# Designing a minibinder for a bacterial DUF35 domain-containing protein

Target, a bacterial DUF35 domain-containing protein: MTTERDYDKLLTVALDKAMPYDWSIGLHGSMFFQEIRENQRFVGIRCPKCNKVYVPPRRVCGPCYTEMDELVPLSDTGILRAFSTVNYPFIDPNTGGQRPVPYTYGYIQMDGADNIFSHIINETDVSKIEVGMRLKAVFKPKEEMQGHITDIIHFDIIS

Starting binder: ERITFPSNPEVDEDGNLYAYLAKKVDGEIVDEQRSLLYENFDESEWENYSLELFVFQNEDGEKAAKVFLSRH

Predicted starting complex, target first:
């Protein structure tokens, strides 16, 4: 059974793989985590040129080379567009030490956004996961939040 | 329809590592395919790898999967 400390470590490693960009502190990153803490919802940002909404917020729309400043409140739900499940079948728990916990990360389109947000899915049995399923974010209690992507514990499958 | 792993990938008599993908409809395997993961795989390195199944929808709207190794 994974301890709380072991779970946080595994979550951090999986999120680093699923989120290939640097989560450095910035104004737009702060807006994202502030909205999560205060309202338990996502916020995106709209490009004034192409009208696409990006989550999490960022300063520049890449394709348009346009600065963005219109925040768009979103919800805590989205749709699963793709997923990866990572397993450790080669580690024998009887001879090879403790087997790492399997994890699934999803490529999620948040409702109202036009890009992909990646995060841990609270299911590791591939037979229970399908593209097109509806997902809902699960947040840490407000008093435990640190302004970090792990403030989102995982997404639950809801449909 | 769901895509599942076999429980364990296997090394054949030529030293090639394979994974099996099964497509199930109503709990029955209707298709099973073998994917080459690595040629001349050194089984002494076995425990240094994880197995990733990536499931997505391709450009034709069909469910698709890829299987690959990751060193950890």
């Amino acid at each position: 059974m994974t301890t709380e400390r072991d779970y946080d470590k595994l979550l951090t490693v999986a999120l680093d793989k699923a989120m290939p960009y640097d989560w450095s502190i910035g104004l737009h990153g702060s807006m994202f985590f502030q909205e999560i803490r205060e309202n338990q919802r996502f916020v995106g940002i709209r490009c004034p040129k192409c009208n696409k909404v990006y989550v999490p917020p960022r300063r520049v729309c890449g394709p348009c080379y346009t600065e963005m400043d219109e925040l768009v409140p979103l919800s805590d739900t989205g749709i699963l567009r793709a997923f990866s499940t990572v397993n450790y079948p080669f580690i024998d728990p009887n001879t090879g030490g403790q087997r790492p916990v399997p994890y699934t990360y999803g490529y999620i389109q948040m409702d109202g956004a036009d890009n992909i947000f990646s995060h841990i899915i609270n299911e590791t049995d591939v037979s229970k996961i399908e593209v097109g399923m509806r997902l809902k974010a699960v947040f840490k209690p407000k008093e435990e939040m640190q302004g970090h992507i792990t403030d989102i514990i995982h997404f639950d499958i809801i449909s | 329809e769901r895509i599942t792993f076999p429980s364990n990938p296997e090394v054949d008599e030529d030293g090639n590592l394979y994974a099996y993908l099964a497509k199930k409809v109503d709990g029955e395997i209707v298709d099973e395919q073998r994917s080459l993961l690595y040629e001349n795989f050194d089984e002494s390195e076995w425990e240094n790898y994880s197995l990733e199944l990536f499931v997505f929808q391709n450009e034709d709207g069909e469910k698709a999967a890829k299987v690959f190794l990751s060193r950890h």

All structures and binding outcomes here are computed predictions, not measurements.

## Design 1

Q: What do the mutations L51→M and V55→L do to the starting binder?

A: They are predicted to be harmful. Originally, binder L51 and V55 form backbone hydrogen bonds with target N87 and F83, and rest against target P89 and F83, respectively. The variant cannot be placed reliably. Longer side chains may fit this strand pairing poorly, but neither mutation can be singled out.

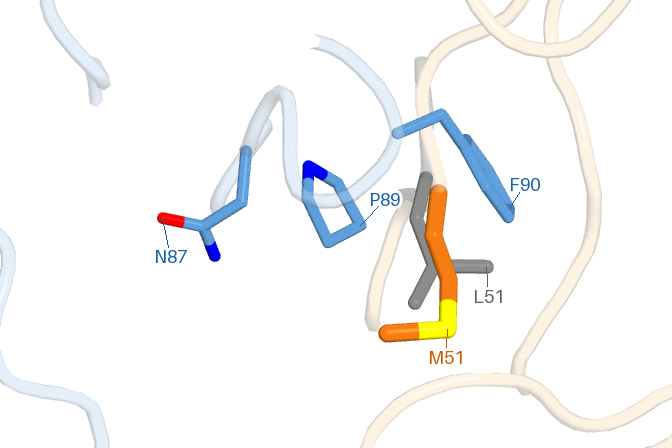
L51→M overlaid on the earlier pose, with the old side chain gray, the new one orange, and target N87, P89 and F90 blue. Each close-up shows one of several predicted models, with close polar atoms joined by dashes; the text counts only contacts that most of the models share.

## Design 2

Q: How does the starting binder fare with T4→I and L53→F?

A: It is predicted to bind more weakly. Binder T4 has no stable contact, whereas L53 pairs with the backbone of target T85 and touches target V126. Phenylalanine may be too bulky there, though the new pose is uncertain and T4→I could contribute.

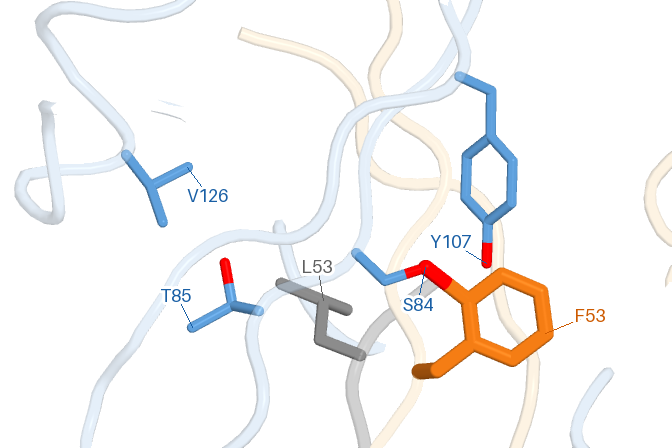
L53→F with target S84, T85, Y107 and V126.

## Design 3

Q: What happens with L51→F and L69→H?

A: Predicted binding weakens. The two binder leucines meet target P89 and F90, respectively, and no dependable pose emerges without them. Aliphatic side chains may suit this hydrophobic loop better than a large phenyl ring or a polar histidine.

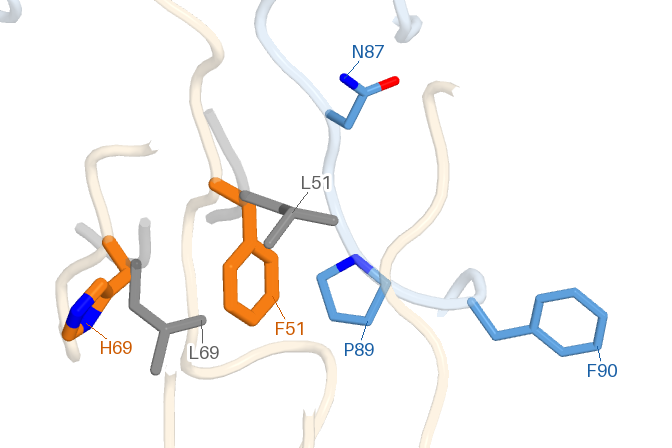
L51→F and L69→H with target N87, P89 and F90.

## Design 4

Q: What about Y49→W with L53→N?

A: The pair is predicted to be harmful. Binder Y49 lies against target F90, and binder L53 against target V126, but the replacements' contacts are unresolved. Tryptophan adds bulk and asparagine puts a polar amide at a hydrophobic contact, so either could be responsible.

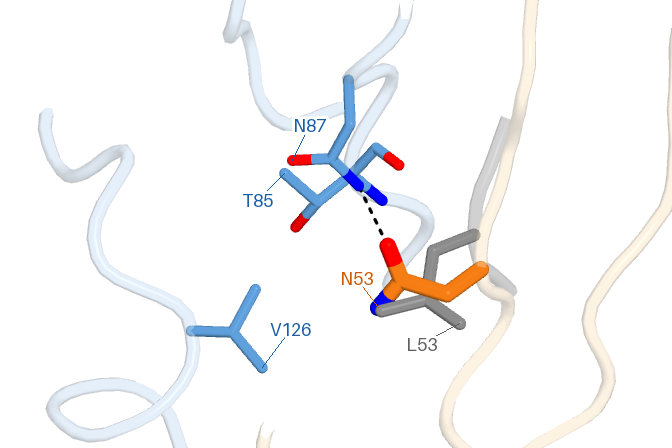
L53→N with target T85, N87 and V126.

## Design 5

Q: What does E52→Y do on its own?

A: The variant is predicted to bind far more weakly, so the starting binder remains the running best. Binder E52 hydrogen-bonds to target S84 and lies against target S84 and V86. With tyrosine, the complex has no trustworthy arrangement, suggesting that a large, rigid ring fits poorly over this strand.

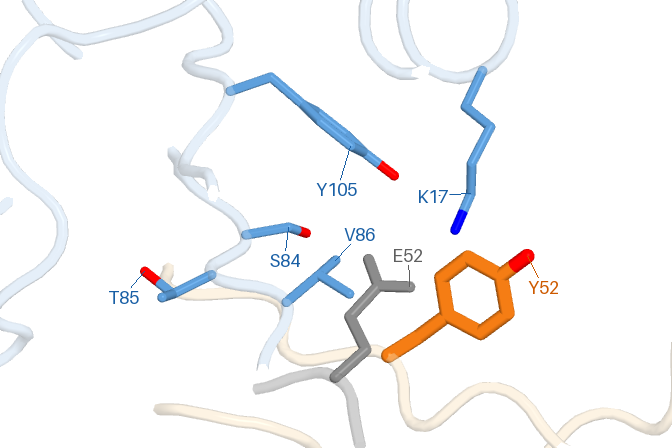
E52→Y overlaid on the earlier pose, with target K17, S84, T85, V86 and Y105.

## Design 6

Q: How does L53→I compare with the running best?

A: It is predicted to be harmless, but brings no gain and is not kept. Like leucine, isoleucine pairs with the backbone of target T85 and touches target V126. A hydrophobic side chain of equal size apparently does the same job.

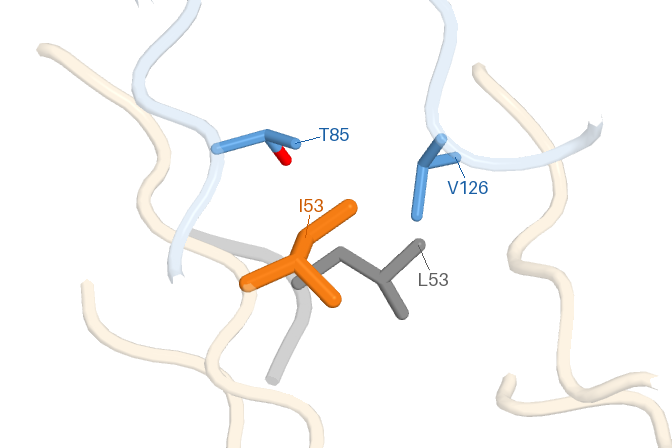
L53→I with target T85 and V126.

## Design 7

Q: What is the effect of S50→A?

A: This design is predicted to bind more tightly and becomes the running best. Both serine and alanine sit against target Y88, while elsewhere binder R2 stops leaning on target S127. Removing the hydroxyl plausibly gives the target's aromatic ring a more suitable, nonpolar neighbor.

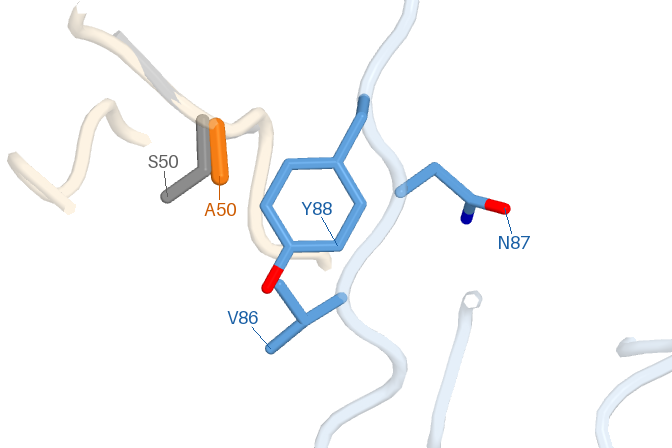
S50→A with target V86, N87 and Y88.

## Design 8

Q: With A50 in place, what does I3→V do?

A: Predicted binding is about the same, and the mutation is set aside. Binder I3 only grazes target S127, and valine grazes target V126 and S127. One methylene group probably matters little at so marginal a contact.

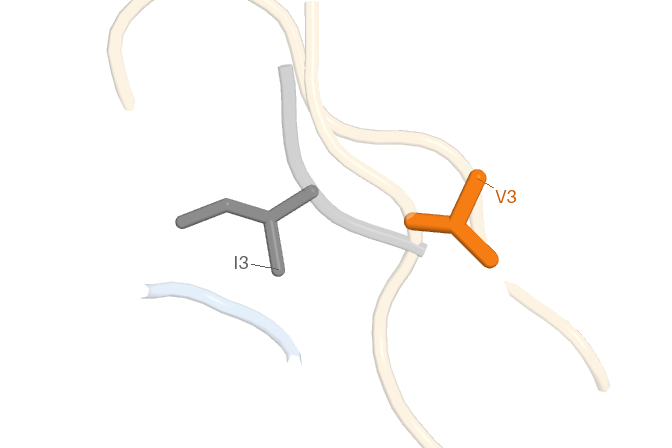
I3→V, with the old binder overlaid on the new pose and no target residue close enough to draw.

## Design 9

Q: What if I3→V comes with S35→V?

A: Together they are predicted to be helpful, and both enter the running best. Binder V3 again brushes target V126 and S127, and binder R2 regains its packing against target S127. Since I3→V alone changes little, S35→V seems to make the difference, by itself or in combination. Position 35 has no lasting target contact before or after, so valine may act by steadying its own strand.

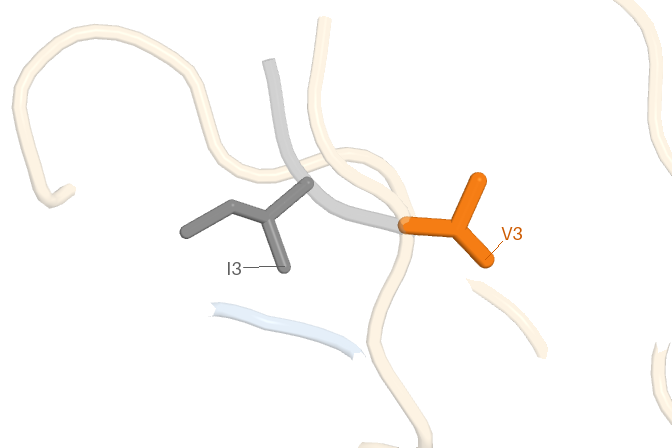
I3→V, with the old binder superimposed on the new pose and no target residue in drawing range.

## Design 10

Q: How does the running best respond to K24→T?

A: Much weaker binding is predicted, so lysine stays. Binder K24 only skims target S127, threonine has no stable contact, and binder L17 loses its contact with target F90. The effect may be indirect, as these changes hardly explain its size.

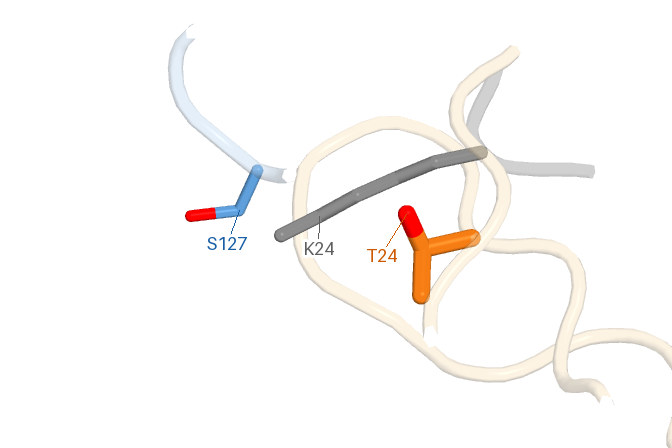
K24→T with target S127.

## Design 11

Q: What follows from P9→Y and E47→R?

A: They are predicted to be harmful and are dropped. Binder P9 meets target P89 and F90, but tyrosine keeps only F90. Binder E47 touches target I91 and hydrogen-bonds to the backbone of target D92, whereas arginine merely brushes target F90.

The binder shifts: its F5 reaches target T85 and N87, while its R2 loses target K128 and E130, including a salt bridge to the latter. Either mutation may loosen the hold on the target's loop.

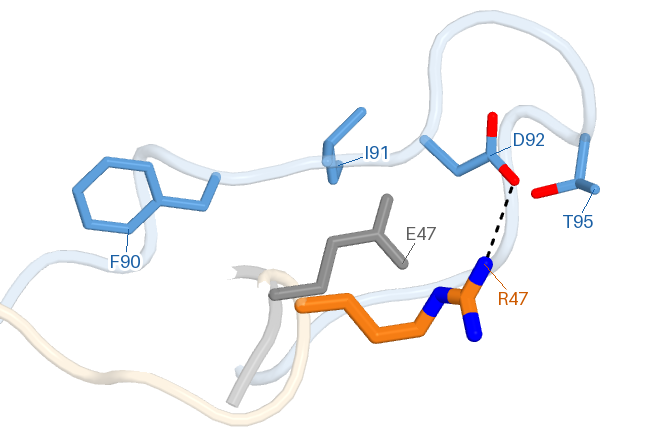
E47→R with target F90, I91, D92 and T95.

## Design 12

Q: What do P6→E and D12→E do?

A: The design is predicted to bind far more tightly and becomes the running best. Neither position touches the target consistently, before or after. Binder F41 gains contact with target F90 as binder Y49 recedes from it, and binder R2 no longer rests against target S127 and K128. These contacts do not explain the large gain, and neither mutation can be credited alone.

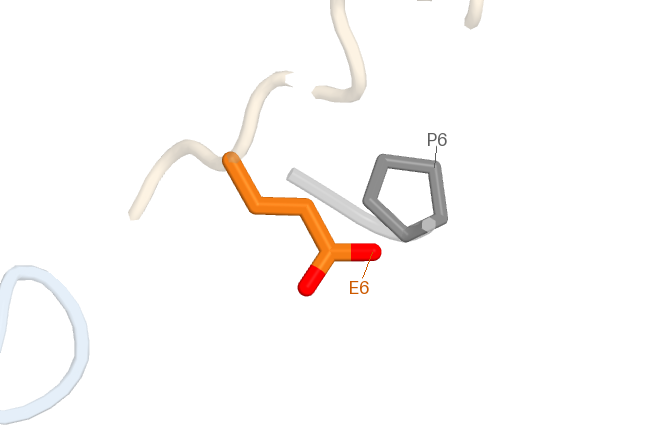
P6→E, with the old binder overlaid on the new pose and no target residue near enough to show.

## Design 13

Q: How do T4→N and L53→G fare?

A: They are predicted to be very harmful and are discarded. In the running best, binder T4 rests on target S127 and binder L53 pairs with target T85. The variant's placement is unreliable. Glycine can still form backbone hydrogen bonds, but its flexibility may unsettle the strand, and T4→N may also cost something.

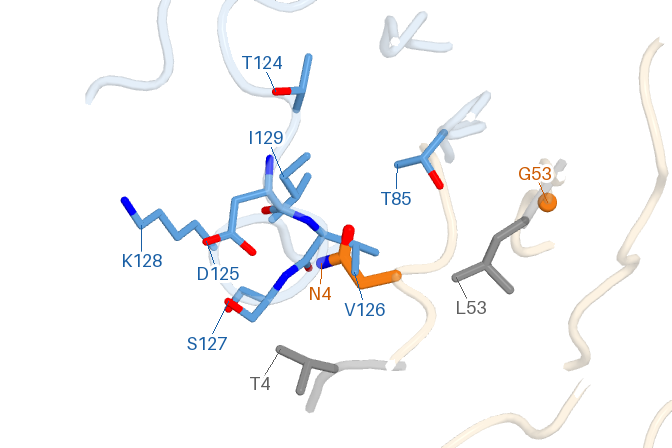
L53→G and T4→N overlaid on the earlier pose, with target T85 and T124 through I129.

## Design 14

Q: What results from V3→I with Q57→K?

A: Predicted binding hardly moves, and the running best stands. Either residue at binder position 3 hydrogen-bonds to target E130 through its backbone, which needs no particular side chain. Binder Q57 grazes target R81 and V131, whereas lysine settles against V131, and binder L51 gains target F90. The extra contacts bring no evident benefit.

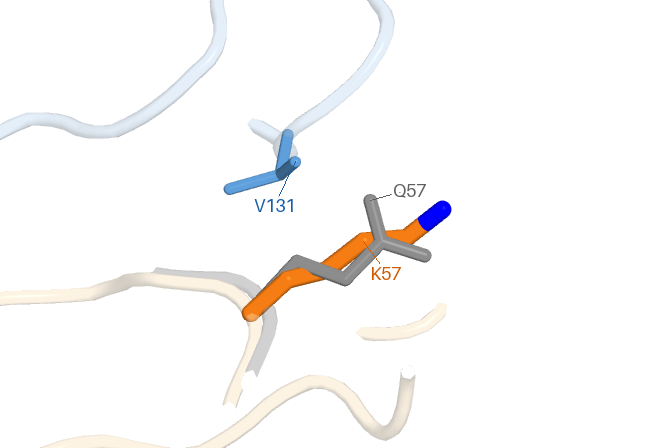
Q57→K with target V131.

## Design 15

Q: What does E1→G change?

A: It is predicted to be harmless, though it is not carried forward. Glutamate and glycine both just skim target E130, so this terminal side chain probably contributes little.

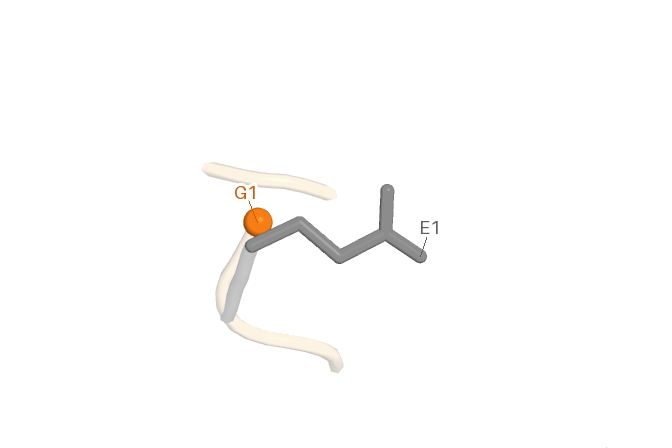
E1→G, with the old binder overlaid on the new pose and no target residue close enough to appear.

## Design 16

Q: How does Y49→F turn out?

A: The prediction is essentially unchanged, so tyrosine stays. Binder Y49 now only brushes target Y88 and F90. Phenylalanine sits more fully against F90, and binder L53 regains target V126. The hydroxyl appears dispensable.

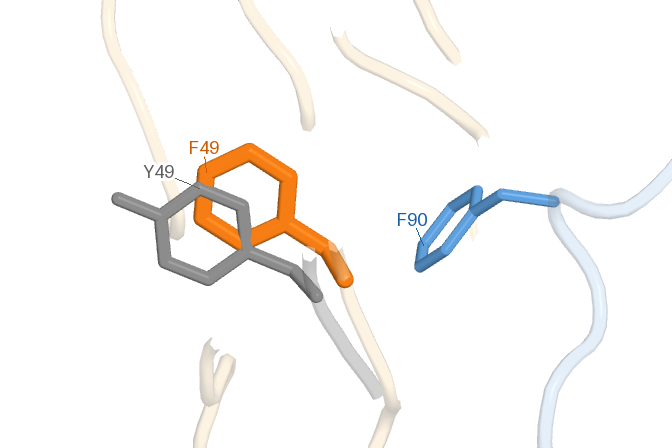
Y49→F with target F90.

## Design 17

Q: What is the effect of E52→N?

A: It is predicted to be harmless and leaves the running best in place. Asparagine loses glutamate's hydrogen bond to target S84 and only grazes target T85 and V86. That bond therefore seems optional here, which points to bulk as the likelier problem with E52→Y.

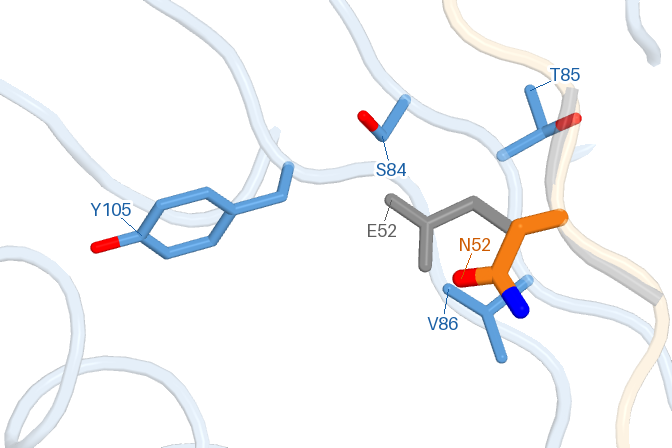
E52→N with target S84, T85, V86 and Y105.

## Design 18

Q: What happens with P9→F and L51→N?

A: The variant is predicted to bind far more weakly. Phenylalanine loses proline's contacts with target P89 and F90. Binder N51 keeps the backbone pairing with target N87 and adds a hydrogen bond to it, but gives up leucine's contact with target P89. The binder moves, and its L17, F41 and L69 all leave target F90. A polar bond apparently cannot replace this hydrophobic packing, though the mutations' effects cannot be separated.

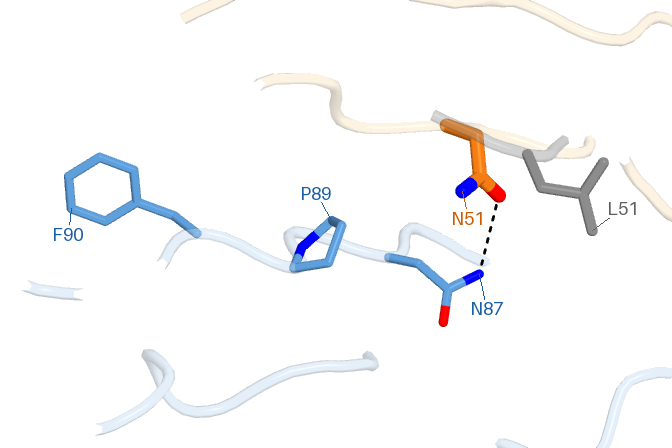
L51→N with target N87, P89 and F90.

## The overall best

Design 12 is the overall best. It carries I3→V, P6→E, D12→E, S35→V and S50→A, and is predicted to bind far more tightly than the starting binder.

Final binder: ERVTFESNPEVEEDGNLYAYLAKKVDGEIVDEQRVLLYENFDESEWENYALELFVFQNEDGEKAAKVFLSRH

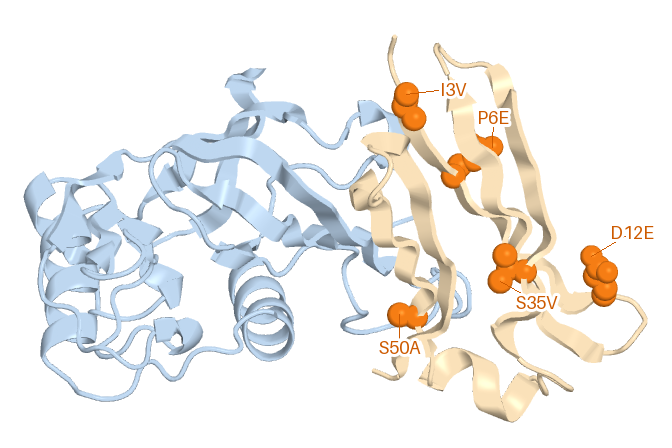
The final complex, with the target pale blue, the binder pale orange, and side chains that differ from the start as orange spheres.

## What this target wants from a binder

The predictions favor a binder strand whose positions 51, 53 and 55 pair with the backbones of target N87, T85 and F83. The preferred side chains are aliphatic: leucine at 51, leucine or isoleucine at 53, and valine at 55. Binder A50 offers a small nonpolar surface to target Y88, position 52 accepts glutamate or asparagine, and binder F54 lies against target A82, F83 and Y107.

They also favor a hydrophobic cluster around target F90, supplied by binder P9, L17, F41 and L69. Outside the main contacts, they favor keeping binder K24 and including V35 and the E6/E12 pair, for reasons the contacts leave unclear.

The clearest things to avoid are tyrosine at binder position 52 and threonine at 24. With less certainty, because the mutations come in pairs, the predictions also disfavor aromatic rings at 9, phenylalanine or asparagine at 51 and 53, and glycine at 53.